Variants of a minibinder against a nitroreductase domain-containing protein

The target was a nitroreductase domain-containing protein from Dothideomycetes.

Target sequence: MMAYTTPFLDAVAKRRSVYTLTNTSPVSQTRITEIVHEALKYCPTPFNVRSNRCIILYGAEHTALWTHTEEIMPSCAPKDLFNLLVPRIGIFKRAYGTVLFFDDPTTVSNLPDMFKPVFKEFANVHEPASGMLQFVVWTALEAEGLGCNLQHYQPHILPWIRKKYNVPESWTLEAQLVFGEMTEGPGDEPERTYLEESLKVFGGNDATGSS

Starting binder sequence: MHPLIKFVIRLGEGQEPDMIPFFIEILKALRDSDYSELDEDDRAEIQEIVDQLEENGSFDLPADI

Predicted complex (target, then binder):
Amino acid sequence: MMAYTTPFLDAVAKRRSVYTLTNTSPVSQTRITEIVHEALKYCPTPFNVRSNRCIILYGAEHTALWTHTEEIMPSCAPKDLFNLLVPRIGIFKRAYGTVLFFDDPTTVSNLPDMFKPVFKEFANVHEPASGMLQFVVWTALEAEGLGCNLQHYQPHILPWIRKKYNVPESWTLEAQLVFGEMTEGPGDEPERTYLEESLKVFGGNDATGSS
Amino acid sequence: MHPLIKFVIRLGEGQEPDMIPFFIEILKALRDSDYSELDEDDRAEIQEIVDQLEENGSFDLPADI
Repeated sequence: MMAYTTPFLDAVAKRRSVYTLTNTSPVSQTRITEIVHEALKYCPTPFNVRSNRCIILYGAEHTALWTHTEEIMPSCAPKDLFNLLVPRIGIFKRAYGTVLFFDDPTTVSNLPDMFKPVFKEFANVHEPASGMLQFVVWTALEAEGLGCNLQHYQPHILPWIRKKYNVPESWTLEAQLVFGEMTEGPGDEPERTYLEESLKVFGGNDATGSS
Repeated sequence: MHPLIKFVIRLGEGQEPDMIPFFIEILKALRDSDYSELDEDDRAEIQEIVDQLEENGSFDLPADI
């Protein structure tokens, strides 16, 4: 097979977790917001329930989130164990902004009654949909020149987020994508291979026609 | 699995591989804590996870036996 890539596959290949971020951005807030809006518009959800929800935090709101996180983690049970996280949370706090990813699982109630029994059998359908959205937003922001990293502080930060931004209690917080201008690129690229058992192909074309 | 163990594993999701030693440090601190809500089975589970991370550099299970 000839080596071939497209702009999309190129962006996928280049996406990394980047932590050396500043509180500046080479991309306008209008453009970042457009990217997240486009991702919400076009990323699929099961039965088109449109269960994905996003909040974008810029400036003082971004800083407030990670300042809160920095303060609360040492006091979480077990007390003082999570002091180890404080320097890393400082990295997030010094970045430019954060995208919060939520699901609204109550969107199933909007399905026609004929589909509700089927949907009941697929209890975790919203998590794959959120994963697709997270990957698209991450990849698109990095393709525009931002660095990003994905975080999962949600058990400890969700109560504060709900209160501060009037987030419905039905929403579940899935991830936090921290972004900003990079001062350094990511570290050494890991080996990029796949396990042989990860892909099998059947019914391929044989030029001789015999299989 | 205890919610605290799940939280620490979840923190590692999406991180670069050079972050693994940091998450091992957190897991060891949790295993060695006197936190009364962790029982012996929880601590043994943490130890198994740490052993896999130190041996394999990932959360992946060993090849089929």

All structures and effects on binding described here came from computation, not experiment.

The first design carried F7Y in the binder's first helix, where phenylalanine lay against target M73, F82, Y153, P155 and H156. This variant's predicted hold on the target was weaker, and the starting binder remained the incumbent. The tyrosine could not be placed reliably, but its hydroxyl may have been poorly suited to these largely nonpolar surroundings.

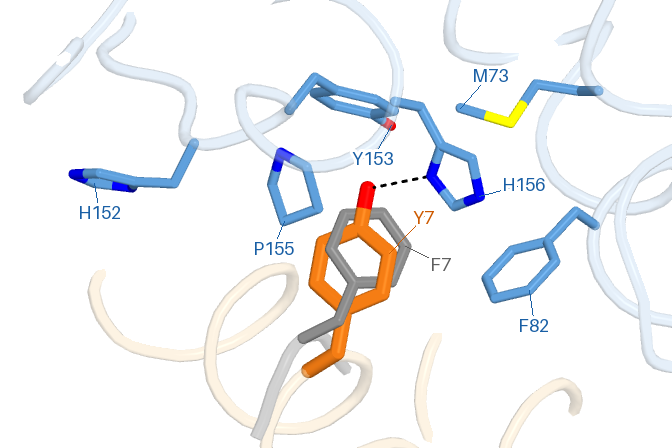
F7Y is shown with the old side chain in gray, the new in orange, and target residues, including F82, Y153 and H156, in blue. Dashes in these pictures mark polar contacts in a single prediction; the text goes by what most predictions agree on, which may be fewer bonds.

F22L altered a second-helix residue that touched target L84, L85 and R88. Computed affinity stayed near that of the incumbent, which was retained. Leucine reached only target L84, and binder E16 lost its salt bridge, but gains elsewhere, including contacts from binder V8 and I26 to target F82, may have compensated.

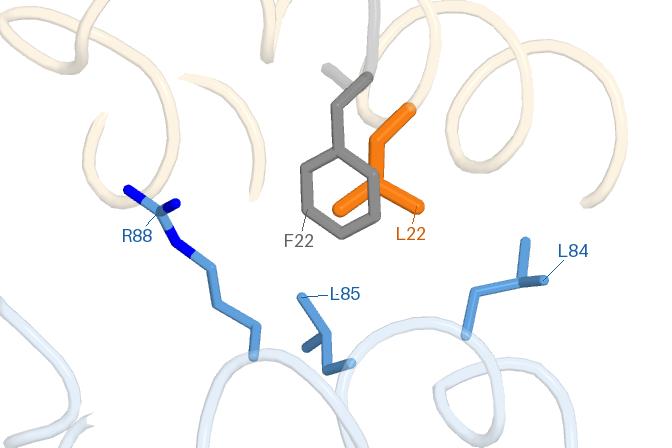
F22L is shown beside target L84, L85 and R88.

E16D shortened a binder loop residue that formed a salt bridge with target R16 and hydrogen bonds with S17 and Y19. Binding was expected to strengthen, and the design became the incumbent. Aspartate paired with target R15 and R192 and bonded more extensively to S17, while binder D18 engaged target R16. The shorter acid plausibly fitted this arginine-rich patch better.

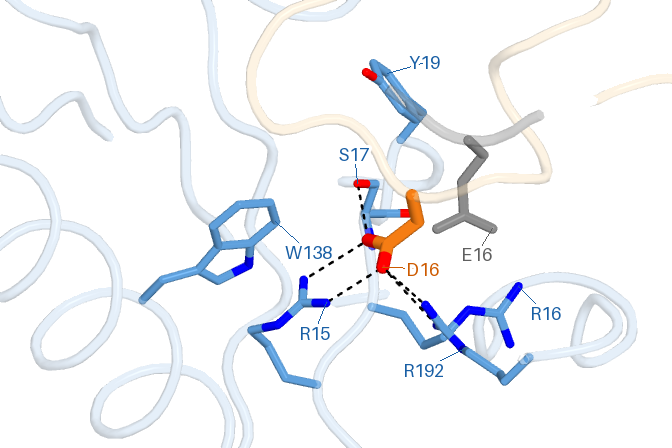
E16D is shown among target R15, R16, S17 and R192.

S33Y replaced a binder loop serine resting on target P78. The modelled hold was weaker, and serine was kept. Tyrosine touched target P78 and D80, but binder L30 lost target P78 and binder F7 lost target P155, suggesting that the bulky ring displaced existing packing.

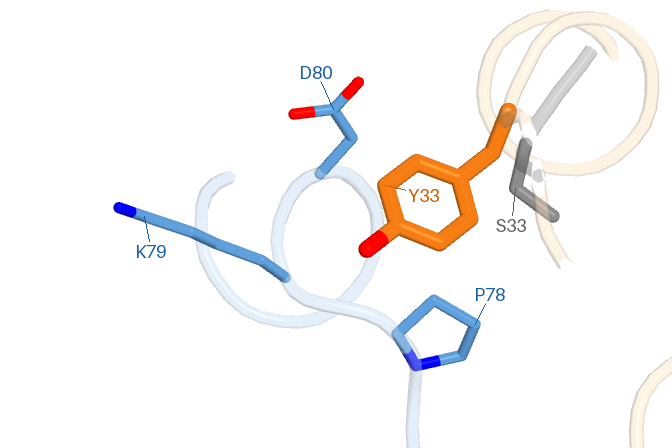
S33Y is shown with target P78, K79 and D80.

I26L changed a second-helix residue lying against target L81, L84 and L85. It raised predicted affinity over the incumbent and was carried forward with E16D. Leucine touched the same residues, so the contacts did not explain the gain; its greater preference for helices may have contributed.

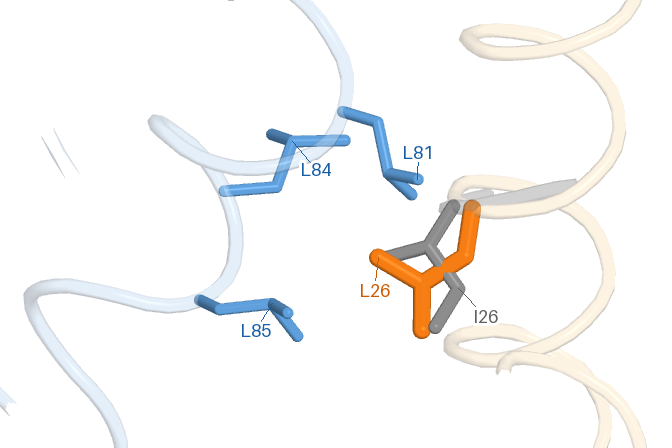
I26L is shown against target L81, L84 and L85.

L11V shortened a first-helix side chain that contacted target L85 and Y153. Binding was expected to weaken, and the mutation was dropped. Valine only grazed target H152 and was probably too short to fill the space left by leucine.

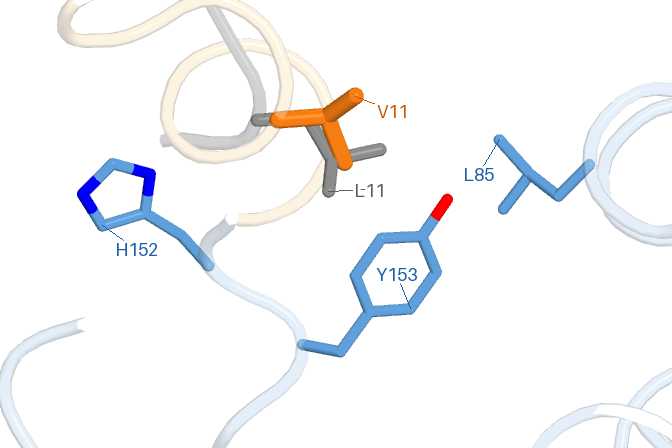
L11V is shown near target L85, H152 and Y153.

L11T exchanged the same leucine, with its contacts to target L85 and Y153, for a small polar residue. The predicted grip was looser than the incumbent's, so leucine stayed. Threonine made no lasting contact, which, as with valine, suggested that a short, beta-branched side chain could not reach these partners.

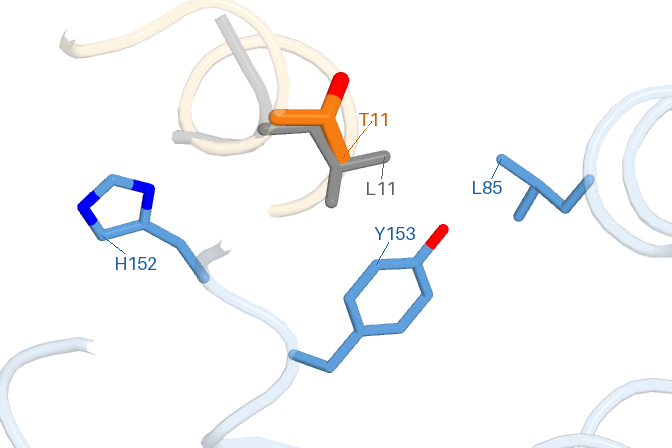
L11T is shown near target L85, H152 and Y153.

The next design combined L26K and Y35F. The binder's leucine had touched target L81, L84 and L85, and its loop tyrosine had touched target A77 and P78. Computed affinity fell far below the incumbent's, and neither mutation was kept. Lysine merely brushed target L84 and L85, phenylalanine had no stable partner, and binder F7, L11 and Q15 lost contacts. A charge facing the target's leucines was probably costly, although the mutations were not tested separately.

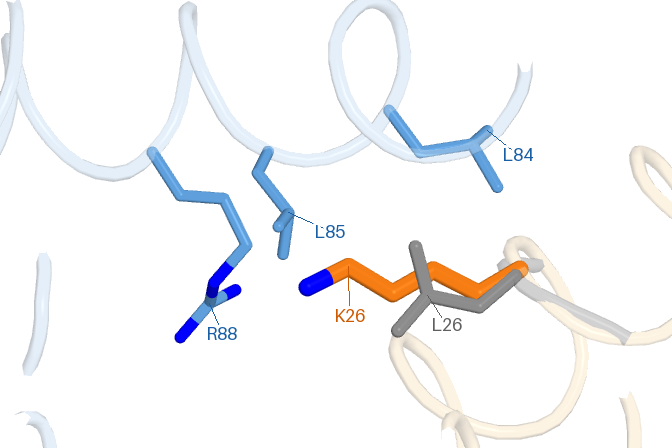
L26K is shown near target L84, L85 and R88, with the old binder superimposed on the new pose.

L30Y enlarged a second-helix residue that sat against target P78. Binding was expected to weaken sharply, and the incumbent stood. Tyrosine held no steady contact, and binder F7 lost target P155. The site may have lacked room for a rigid ring, although these changes hardly explained so large a loss.

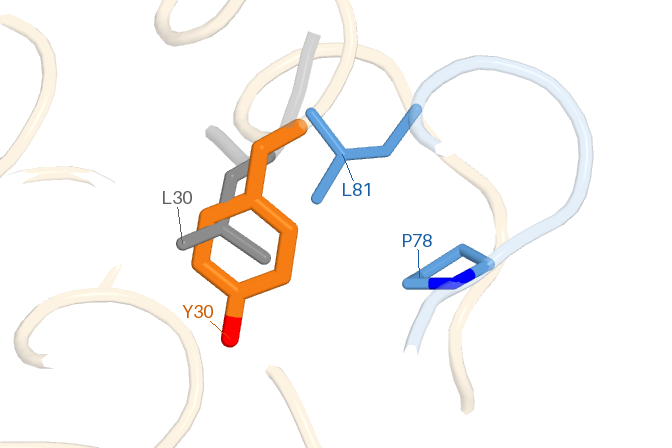
L30Y is shown beside target P78 and L81.

D16N and Y35K were introduced together. The aspartate had paired with target R15 and R192 and bonded to S17, while the tyrosine had covered target A77 and P78. The variant's predicted hold was weaker, and it was set aside. Asparagine kept hydrogen bonds to target S17 but made no salt bridges, lysine found no steady partner, and binder D18 lost target R16. Lost charge pairing, lost packing or both could have been responsible.

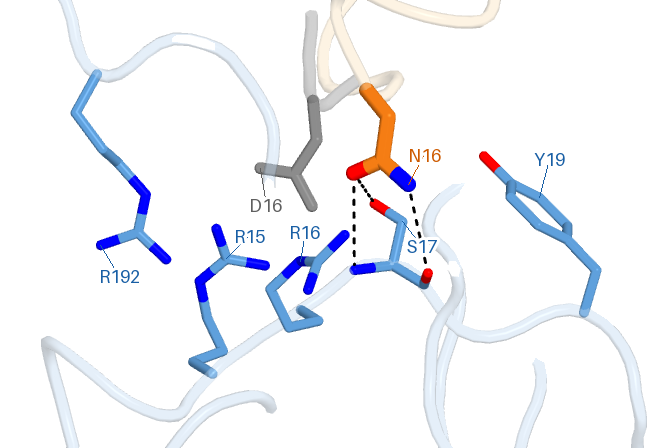
D16N is shown among target R15, R16, S17 and R192.

A29M lengthened a second-helix residue touching target D80. It lowered modelled affinity relative to the incumbent and was discarded. Methionine reached target L81 and L84 as well as D80, so the contacts offered no clear explanation; restraining a long, flexible side chain may have cost more than its packing returned.

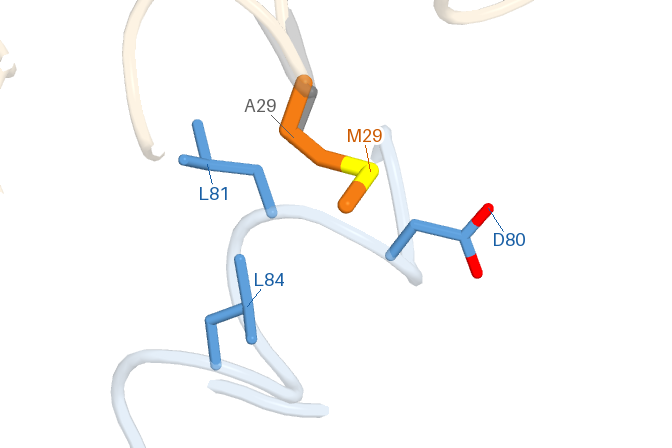
A29M is shown against target D80, L81 and L84.

V8F and G14M changed a first-helix valine that contacted target L81 and a loop glycine that skimmed target S17, W138 and L150. Binding was expected to weaken, and both were dropped. Phenylalanine still met target L81 and methionine lay against target L150 and H152, but binder L11, E25 and L26 each lost a contact with the target's leucines. Added bulk at either position may have shifted the helices.

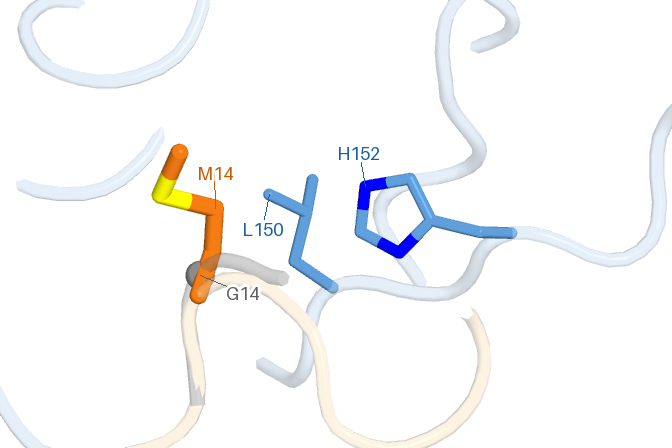
G14M is shown with target L150 and H152.

D16H and M19Q replaced the aspartate paired with target R15 and R192 and a second-helix methionine resting on target Y19. The predicted hold was essentially unchanged, and the incumbent remained. Histidine formed hydrogen bonds with target R16, Y19 and D188, while glutamine kept target Y19 and bonded to R88. These and other new hydrogen bonds may have offset the lost salt bridges.

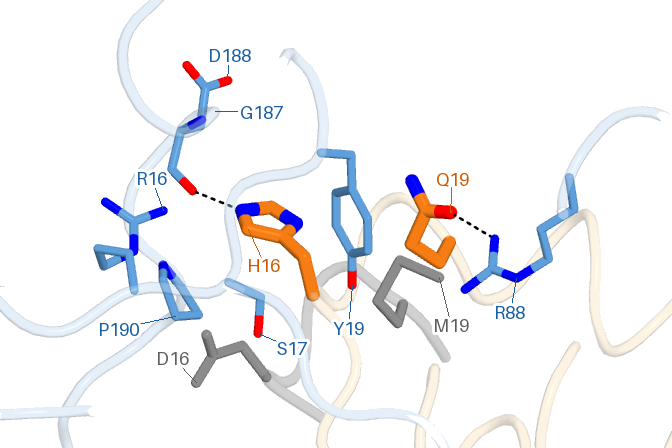
D16H and M19Q are shown with target R16, Y19, R88 and D188.

D18P and L30K both altered the second helix, where aspartate had formed a salt bridge with target R16 and leucine had touched target P78. Together they lowered computed affinity greatly, and the incumbent was kept. No reliable arrangement of the complex emerged. Lysine may have spoiled a nonpolar contact, or proline may have strained the backbone, but their effects could not be separated.

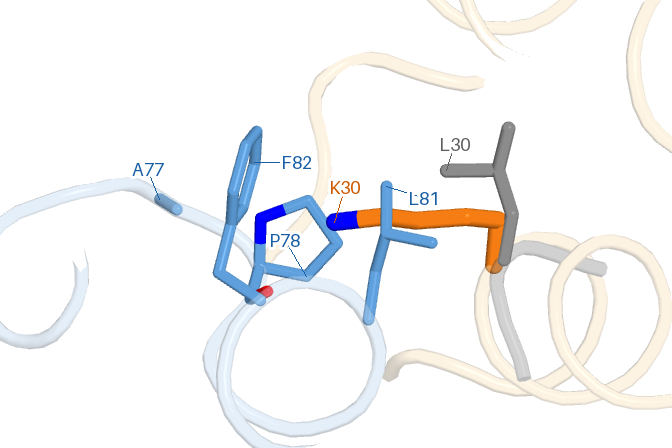
L30K is shown near target A77, P78, L81 and F82, with the variant superimposed on the earlier design's pose.

D18S and I65F replaced the same aspartate, paired with target R16, and the binder's terminal isoleucine, which had no regular target contact. Binding was expected to strengthen, and this design became the incumbent. Neither new residue engaged the target steadily. Binder D16 gained a salt bridge to target R16 while losing its bonds to R15 and S17, and binder G14 and Q15 gained hydrogen bonds to target S17 and Q151, respectively. The loop may have settled more favorably, but neither mutation could be credited alone.

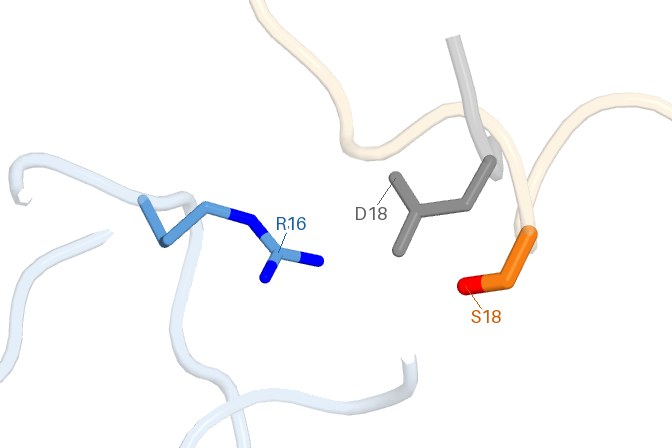
D18S is shown beside target R16.

S33V replaced the binder's loop serine at target P78 with a branched, nonpolar residue. The modelled hold was weaker, and serine was retained. Valine still touched target P78, but binder L4 moved from target F82 to A77, P78 and L81, and binder F7 lost target F82 and L85. As with tyrosine, a larger residue here appeared to disturb packing elsewhere.

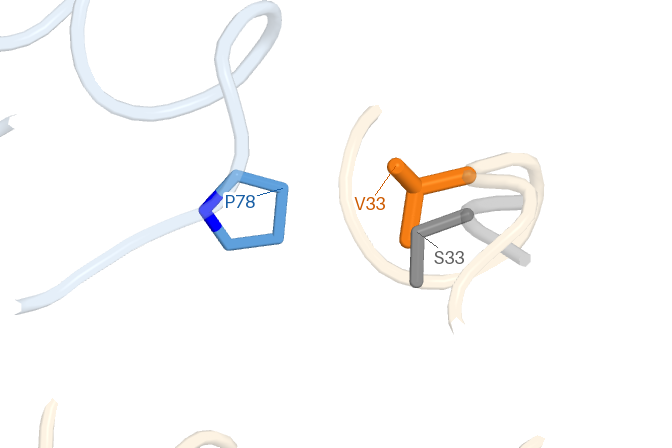
S33V is shown against target P78.

The best design overall carried E16D, D18S, I26L and I65F, and its predicted binding was far better than that of the starting binder.

Final binder sequence: MHPLIKFVIRLGEGQDPSMIPFFIELLKALRDSDYSELDEDDRAEIQEIVDQLEENGSFDLPADF

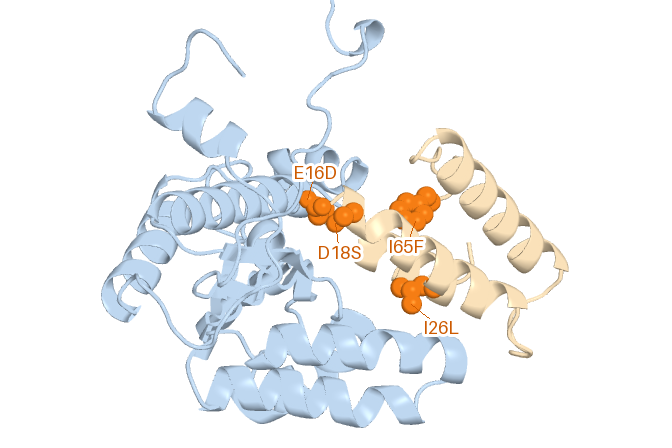
The final complex is shown with the target in pale blue, the binder in pale orange, and side chains that differ from the start as orange spheres.

Taken together, the predictions favored a binder that covered target L81, F82, L84, L85 and Y153 with nonpolar side chains: phenylalanine at binder position 7, leucines at 11 and 26, and either phenylalanine or leucine at 22. Around target P78 and D80, they favored binder L30 flanked by the small A29 and S33, with Y35 retained although never tested alone. The polar part of the interface rested on binder G14, Q15 and D16, which engaged target R16, S17, Y19 and Q151. Aspartate was preferred to glutamate at binder position 16, although histidine was tolerated alongside M19Q, and a salt bridge from position 18 was dispensable in the presence of I65F. The predictions disfavored tyrosine at binder positions 7 and 30, short side chains at 11, and added bulk at 29 or 33. Less certainly, because the mutations came in pairs, they also disfavored lysine on the nonpolar face and enlargement of positions 8 and 14.